The target was the nucleoid-associated protein PEPE_1483 from Lactobacillales.

Target sequence: MRGGMGNMQSMMRQMQKMQKKVTEEQEKLNQTEFTGVAPDDMVKVVFTGDHRMKDIVINPEAIDEDDPDMLQDLIVAAVNDAMNRVDSETNKTMGKYTKGIPGM

Starting binder sequence: SAGANLTPEERRRRLRELKKAAEEVIEAARKAARGKATDEEVYAADMRFLKAAYEVDFRMFAKYLSIVVERLSENLDGVEEVFRELLPRIP

Backbone model:
């Protein structure tokens, strides 16, 4: 009983330390800007790490009234690029902190 | 490793695993309330749940980590008081 109780307290302290660090990294990530770009820089989007779009810049050359699908495709490409960058940084950040959780 | 670049199909699969792990947490808590599960068994279910959340994405992991820590802190405080009163002094 005594050893089991001490082990749970130690695991709890490690969990609390981990949770504090994860929260701090999440806040930092939420404020970090990630730029996604379409081919030839025709569309650029800026997202924060909490997946909110902050800005979009469209090169006038991306606007073709005879082919509106071109702009749509470029926006999709830029947004997907930004989301991939957010997800990649999120995954890299989390890899550092899960090693400290007993049983994981 | 934490869910980056998942296809929608793979994400759905991991969400199903997360739901299954959550059901195990609930079952372990019910057993513990009846005196039929140890604290270690409850902790293990919570850890499998957190691992499943991590496999979905970081934000889900961070959300549920905070919830699990809060729940275990409440249990640990109560357990500490009980053990302090019941543990015999070692000569």
């Amino acid at each position: 009983m005594r050893g089991g109780m001490g082990n749970m307290q130690s695991m709890m302290r490690q969990m609390q330390k981990m949770q504090k660090k994860v929260t701090e990294e999440q806040e930092k990530l939420n404020q970090t800007e990630f730029t996604g770009v379409a081919p030839d820089d025709m569309v650029k989007v800026v997202f924060t790490g909490d997946h909110r779009m902050k800005d979009i810049v469209i090169n006038p050359e991306a606007i073709d009234e005879d082919d509106p699908d071109m702009l749509q495709d470029l926006i999709v490409a830029a947004v997907n690029d930004a989301m991939n960058r957010v997800d990649s940084e999120t995954n890299k950040t989390m890899g550092k902190y899960t090693k400290g959780i007993p049983g994981m | 490793s934490a869910g980056a670049n998942l296809t929608p199909e793979e994400r759905r699969r991991r969400l199903r695993e997360l739901k299954k792990a959550a059901e195990e947490v609930i079952e372990a808590a019910r057993k513990a309330a009846r005196g039929k599960a140890t604290d270690e068994e409850v902790y293990a279910a919570d850890m499998r749940f957190l691992k499943a959340a991590y496999e979905v994405d970081f934000r889900m992991f961070a959300k549920y980590l905070s919830i699990v820590v809060e729940r275990l802190s409440e249990n640990l405080d109560g357990v500490e008081e009980v053990f302090r009163e019941l543990l015999p002094r070692i000569p």

All structures were computational predictions, and each effect was calculated from the modelled interface rather than measured.

## Design 1: D46M

The mutation D46->M, in helix 2 of the binder, had a positive predicted effect and became part of the baseline. Neither side chain held a steady target contact, so the benefit was probably indirect. Nearby, binder D39 took over from Y43 against target M8, while binder E40 gained a hydrogen bond to target N7 and packing against M11. Removing a charge may have helped the helix settle beside this methionine-rich surface.

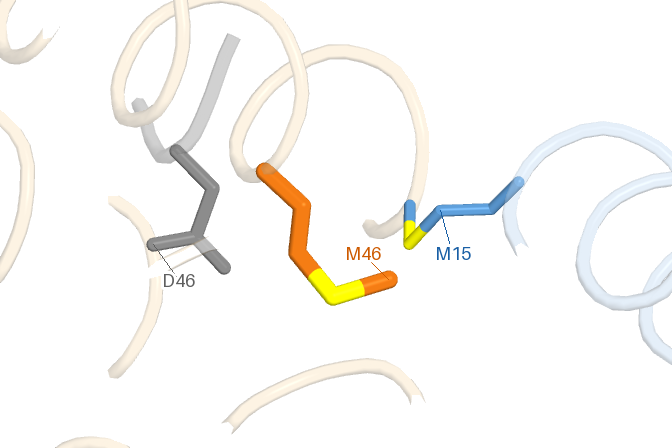
D46->M near target M15, with the old side chain in gray, the new one in orange and the target in blue. These views use one predicted model apiece and draw its polar contacts as dashes; some don't hold up in repeat predictions, and the text doesn't count them.

## Design 2: M47L

For M47->L in helix 2, the predicted effect was neutral. Leucine kept the contact with target M15 and exchanged I101 for P102, while binder L50 also packed against target M15. Either hydrophobic side chain seemed adequate, and the baseline kept methionine.

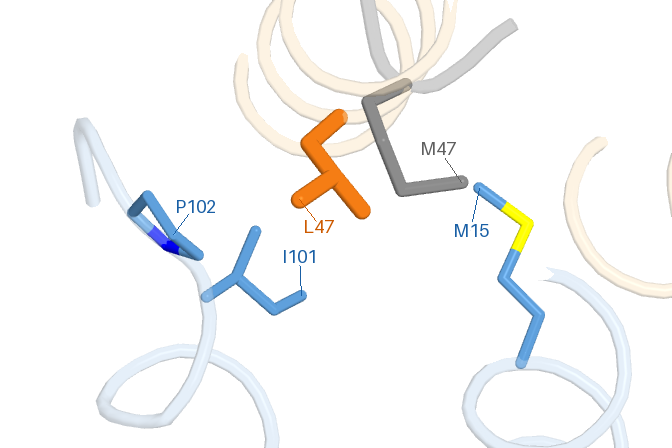
M47->L beside target M15, I101 and P102.

## Design 3: Y54N, A62Y

Pairing Y54->N in helix 2 with A62->Y in helix 3 made no appreciable predicted difference. Asparagine still reached target T98, and the new tyrosine lay against target V22 and T23, hydrogen bonding to the latter. Losses elsewhere may have offset this gain: binder K51 left target M104, and binder L65 left target V22. Neither mutation was kept.

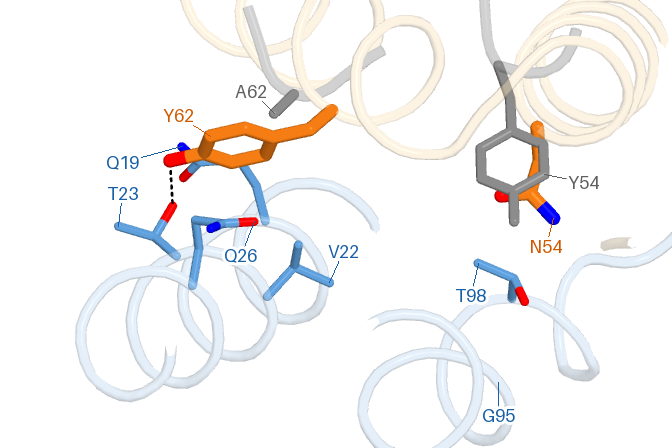
Y54->N and A62->Y with target Q19, V22, T23, Q26, G95 and T98.

## Design 4: D39N

The helix 2 mutation D39->N was neutral in the prediction and was set aside. Aspartate had rested against target G4 and M8, whereas asparagine only grazed M8. Binder L72 and L76 also lost their packing around target Q9 and M12. The contacts did not explain why these losses cost so little.

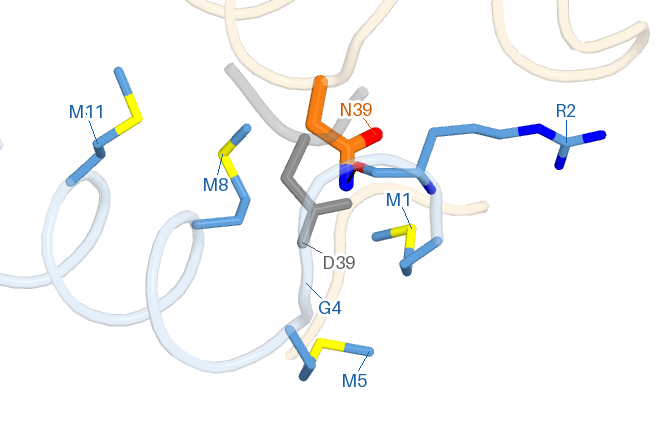
D39->N among target M1, R2, G4, M5, M8 and M11.

## Design 5: L65M, L76Y

Together, L65->M in helix 3 and L76->Y in a loop had a neutral predicted effect, leaving the baseline in place. Methionine retained target M18 and Q19 but not V22, and position 76 moved from target Q9 and M12 to M8. Binder Y43 and L50 gained contacts as L72 lost its own, suggesting that packing was mostly redistributed.

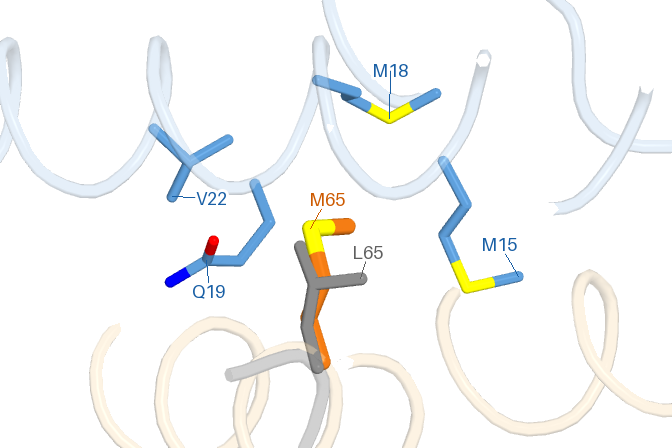
L65->M against target M15, M18, Q19 and V22.

## Design 6: A2H, F61Q

The prediction was essentially unchanged by A2->H in the N-terminal loop and F61->Q in helix 3, and neither was adopted. Histidine only brushed target D87 and N91. Glutamine gave up the ring's packing against target V22, T98 and I101, staying just within reach of T98. Helix 2 may have compensated, since binder Y43 hydrogen bonded to target Q14 and binder M46 met target M15.

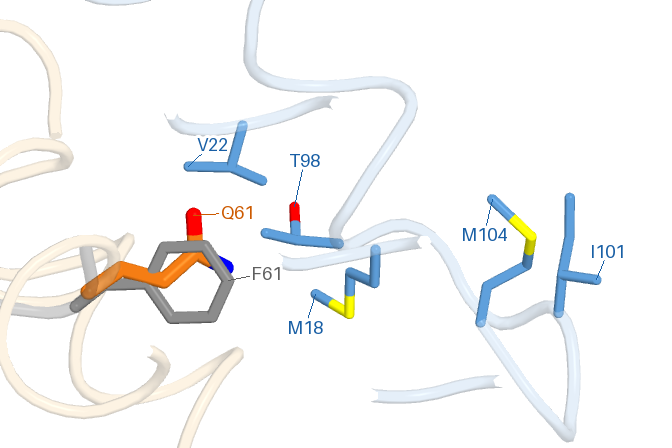
F61->Q with target M18, V22, T98, I101 and M104.

## Design 7: A2P, L15K, A62R

This design combined A2->P in the N-terminal loop, L15->K in helix 1 and A62->R in helix 3, with a neutral predicted effect. Neither the proline nor the lysine steadily engaged the target. Arginine packed against target V22 and Q26, which alanine had scarcely reached, and binder D39 formed a salt bridge with target R2. The extra contacts brought no evident advantage, and the baseline stood.

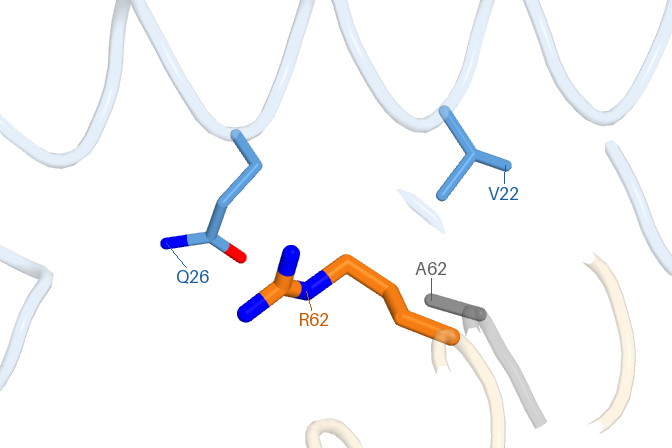
A62->R beside target V22 and Q26.

## Design 8: L50A, L65T, V69Y

Combining L50->A in helix 2 with L65->T and V69->Y in helix 3 had a strongly negative predicted effect. The binder could not be placed reliably, so its new contacts were unknown. In the baseline, binder L65 and V69 had together covered target M15, Q16, M18, Q19 and V22, while binder L50 lay near target M15 and M104. Shrinking two leucines while inserting a bulky ring plausibly spoiled this fit, although no single mutation could be blamed.

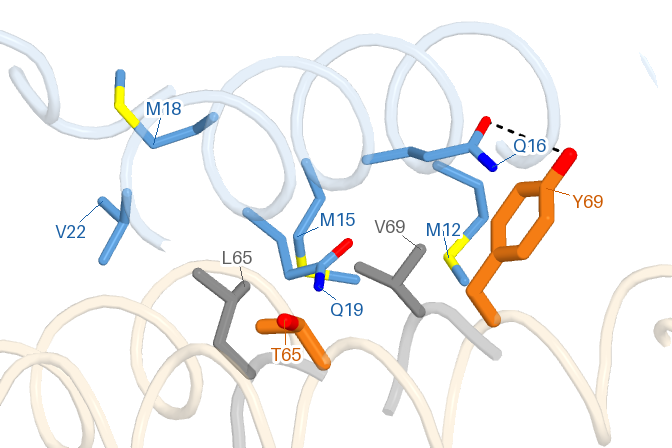
V69->Y and L65->T with target M12, M15, Q16, M18, Q19 and V22.

## Design 9: K51E, Y54M, L76P

No clear predicted effect followed from K51->E and Y54->M in helix 2 together with the loop mutation L76->P. Glutamate lost the lysine's contact with target M104, and proline gave up target Q9 and M12. Methionine kept target T98 and added M94, perhaps balancing those losses. None of the mutations was carried forward.

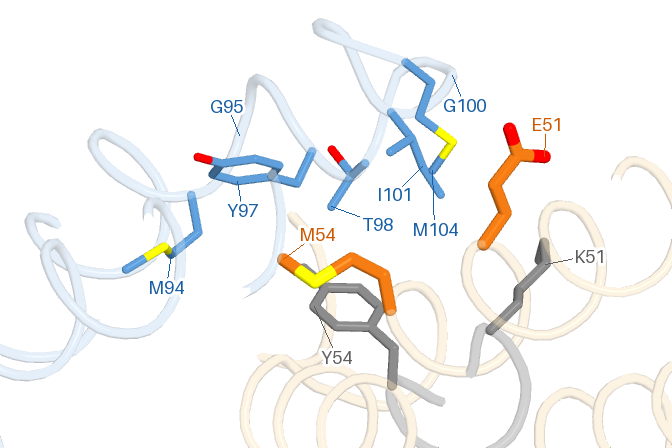
Y54->M and K51->E near target M94, T98, I101 and M104.

## Design 10: R59S, L65Y

The predicted effect of R59->S and L65->Y, both in helix 3, was negative. Serine formed a backbone hydrogen bond with target Q26, which arginine had only skimmed. Tyrosine kept target Q19 and hydrogen bonded to the M15 backbone, but lost the leucine's packing against M18 and V22. The binder shifted, and its E40 separated from target N7 and M11. The ring may have been too bulky for position 65, though it was not tested alone.

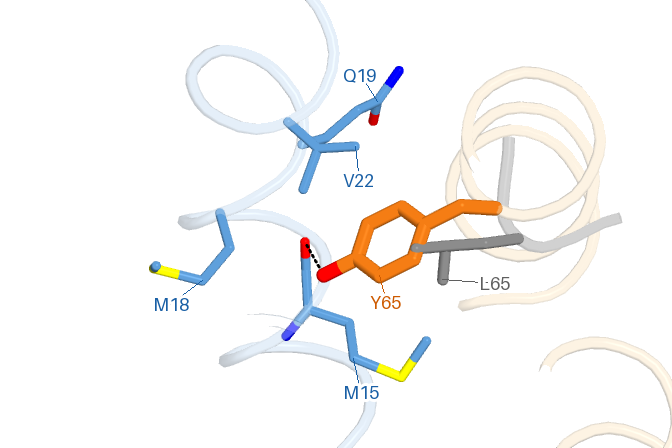
L65->Y against target M15, M18, Q19 and V22.

## Design 11: Y43N

On its own, Y43->N in helix 2 had a neutral predicted effect and was not retained. Tyrosine had covered target M11 and M15, while asparagine lay against M8 and M11. Binder M46 and M47 took over target M8 and M11 from binder D39 and E40, suggesting that this helix could cover the methionines in more than one way.

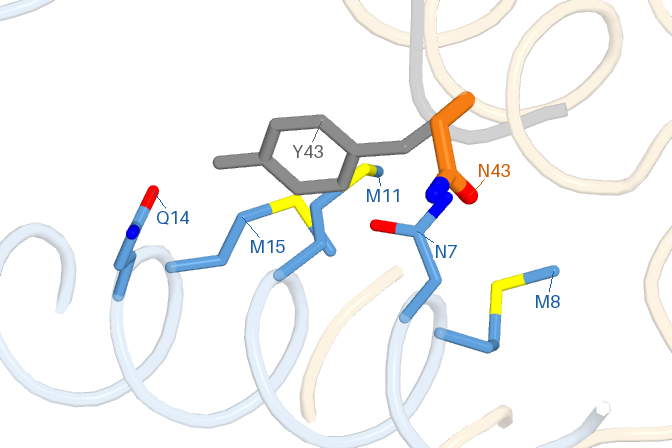
Y43->N among target N7, M8, M11, Q14 and M15.

## Design 12: A62L, V69L

Two helix 3 mutations, A62->L and V69->L, produced a negative predicted effect. Binder L62 packed against target V22, and binder L69 kept the valine's target partners, M15, Q16 and Q19. However, the binder moved, and its D39, E40 and F61 lost target M8, M11 and V22, respectively. Since position 62 had accepted tyrosine and arginine, extra bulk at 69 was the likelier cause.

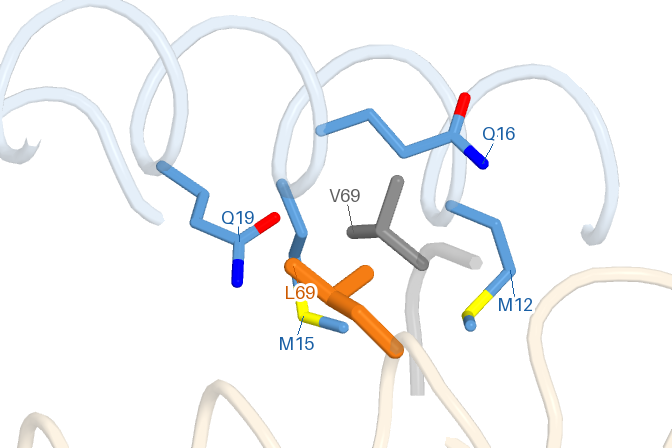
V69->L beside target M12, M15, Q16 and Q19.

## Design 13: F61L

With F61->L in helix 3, the predicted effect was negligible, and the baseline kept phenylalanine. The ring had touched target V22, T98 and I101, whereas leucine found no lasting partner. As in design 6, binder Y43 gained a hydrogen bond to target Q14, and the ring at 61 appeared dispensable.

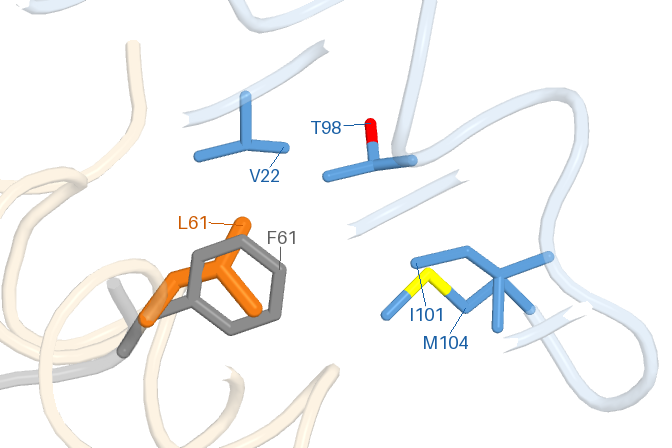
F61->L with target V22, T98, I101 and M104.

## Design 14: F58M

The single mutation F58->M in helix 3 came out neutral in the prediction and was not adopted. Methionine kept target M94, released V22 and Q26, and reached T90. Position 58 therefore did not seem to need an aromatic side chain.

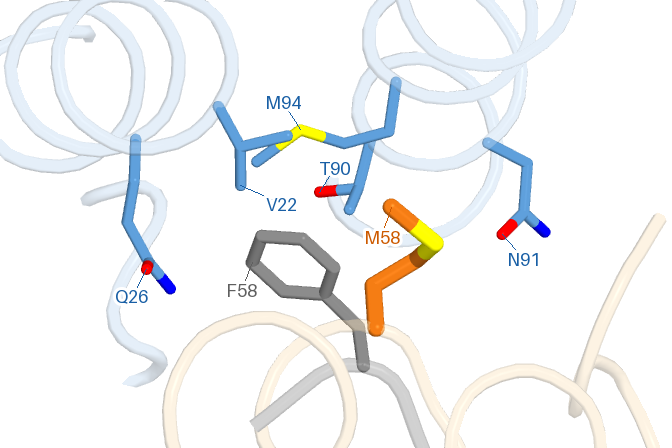
F58->M among target V22, Q26, T90, N91 and M94.

## Design 15: E23R, Y54F, S66P

The combination of E23->R in helix 1, Y54->F in helix 2 and S66->P in helix 3 had a negative predicted effect. Position 23 stayed off the interface, and phenylalanine kept target T98 while adding M94. Proline replaced the serine's hydrogen bond to target Q19 with simple packing, and binder D39 and E40 lost contacts with target N7, M8 and M11. Because proline lacks the backbone NH that helical hydrogen bonding requires, distortion of helix 3 was a plausible cause.

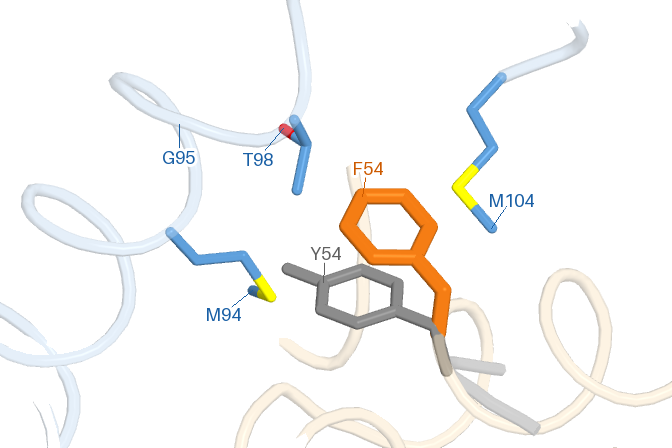
Y54->F near target M94, G95, T98 and M104.

## Design 16: K51S, F58A

For K51->S in helix 2 with F58->A in helix 3, the predicted effect was positive, and both entered the baseline. Serine lost target M104 and only grazed T98. Alanine left target V22 and Q26 and sat against T90 and M94. Meanwhile, binder Y54 gained a hydrogen bond to the target N91 backbone and packing against G95, and binder L50 replaced M47 on target M15. Removing the ring may have let the binder approach the target helix around N91 more closely, but neither mutation was tested alone.

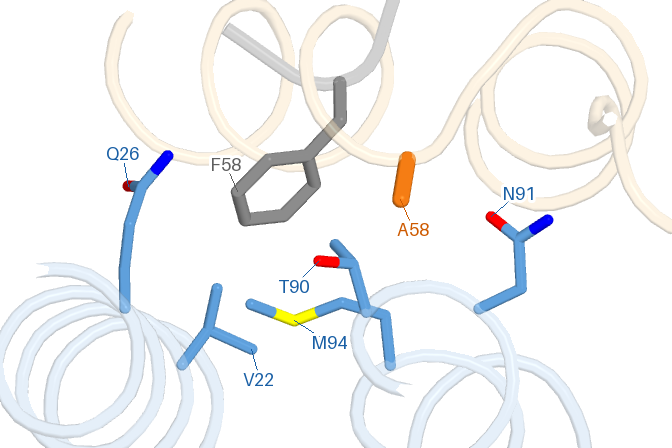
F58->A among target V22, Q26, T90, N91 and M94.

## Design 17: S66P, L76P

Against the new baseline, S66->P in helix 3 and L76->P in the loop had a negative predicted effect. Position 66 again lost its hydrogen bond to target Q19, position 76 released target Q9 and M12, and binder V42, L50 and F61 each lost packing. L76->P had appeared in a neutral design, whereas both designs containing S66->P fared worse, which pointed to the proline within the helix.

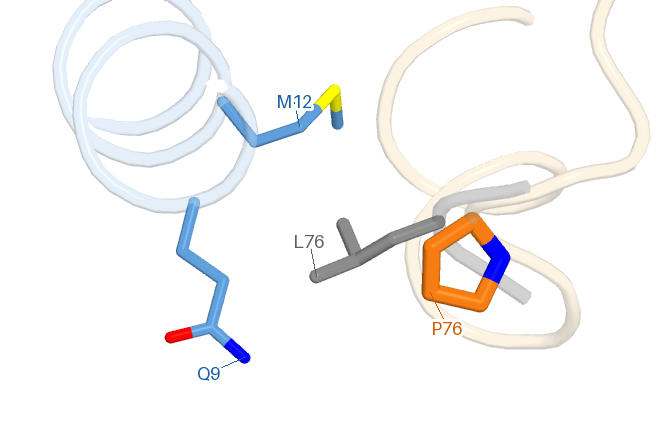
L76->P beside target Q9 and M12.

## Design 18: D39Y, Y43I

Introducing D39->Y and Y43->I into helix 2 gave a negative predicted effect. The new tyrosine kept target M8 but lost G4, while isoleucine kept target M11 and traded M15 for M8 and M12. The binder changed position, with its V42 and L50 losing packing as M47 and V68 reached target M15. Asparagine had been tolerated at each site on the earlier baseline, so bulk at 39 or branching at 43 may have been responsible.

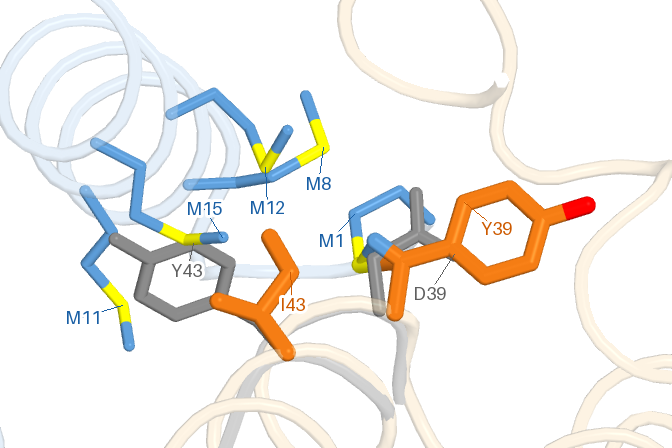
Y43->I and D39->Y with target M1, M8, M11, M12 and M15, the old binder overlaid on the new pose.

## Design 19: R48Y, S51K, S66L

The mutations R48->Y and S51->K in helix 2, with S66->L in helix 3, had a positive predicted effect and were all kept. Arginine had made no steady contact, whereas tyrosine packed against target G103 and M104. The restored lysine hydrogen bonded to the backbone of target I101 and G103 and lay along I101 and M104. Lysine suits such a loop, offering an amine to exposed carbonyls and a hydrocarbon stem to nonpolar side chains. Leucine packed against target Q19, suggesting that the serine's hydrogen bond was not essential. The individual contributions remained unresolved.

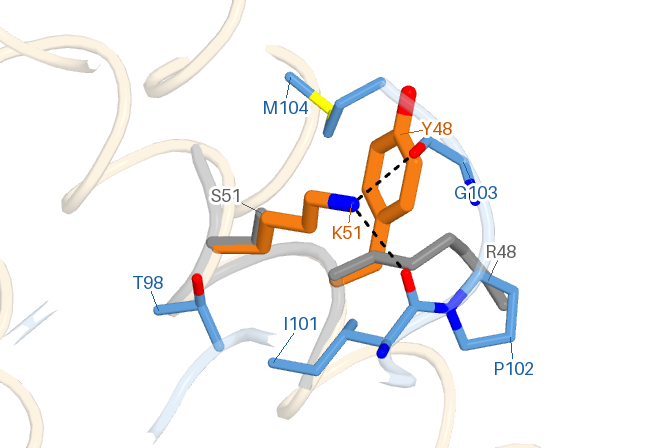
S51->K and R48->Y with target T98, I101, P102, G103 and M104.

## What the predictions favored

Design 19 was the best overall. It differed from the start by D46->M, R48->Y, F58->A and S66->L, with a strongly positive combined predicted effect and a confidently modelled interface.

Final binder sequence: SAGANLTPEERRRRLRELKKAAEEVIEAARKAARGKATDEEVYAAMMYFLKAAYEVDARMFAKYLLIVVERLSENLDGVEEVFRELLPRIP

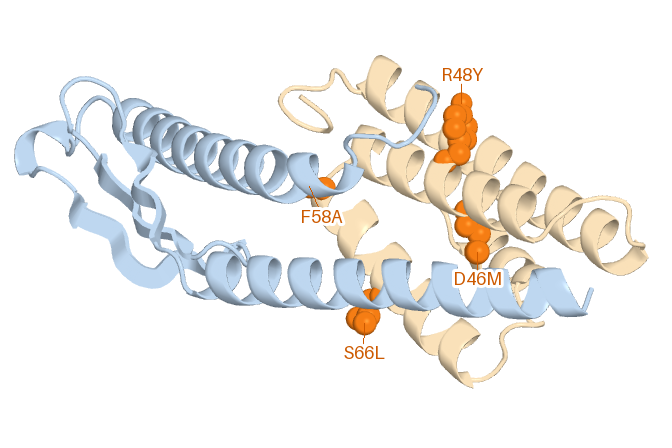
The final complex, with the target in pale blue, the binder in pale orange and side chains that differ from the start as orange spheres.

The predictions favored largely hydrophobic coverage of the target helix from M8 to V22, supplied by binder V42, Y43, M46, M47, L50, L65, V69, L72 and L76, with D39 and E40 hydrogen bonding near its start. Methionine in place of aspartate at binder position 46 was the only improvement isolated by a single mutation. Leucine or methionine suited position 65, and compact valine suited 69.

Against target T90 to T98, the favored binder paired a small residue at 58 with a tyrosine at 54 that hydrogen bonded to the target backbone. The target's C-terminal loop was best served by tyrosine at binder position 48 and lysine at 51, introduced alongside leucine at 66 facing target Q19. Binder positions 61 and 62 tolerated varied side chains without evident gain.

The predictions argued against proline at 66, larger residues at 69, tyrosine at 65, shrinking 50 and 65 together, and pairing tyrosine at 39 with isoleucine at 43, although each of these cautions rested on designs with several mutations.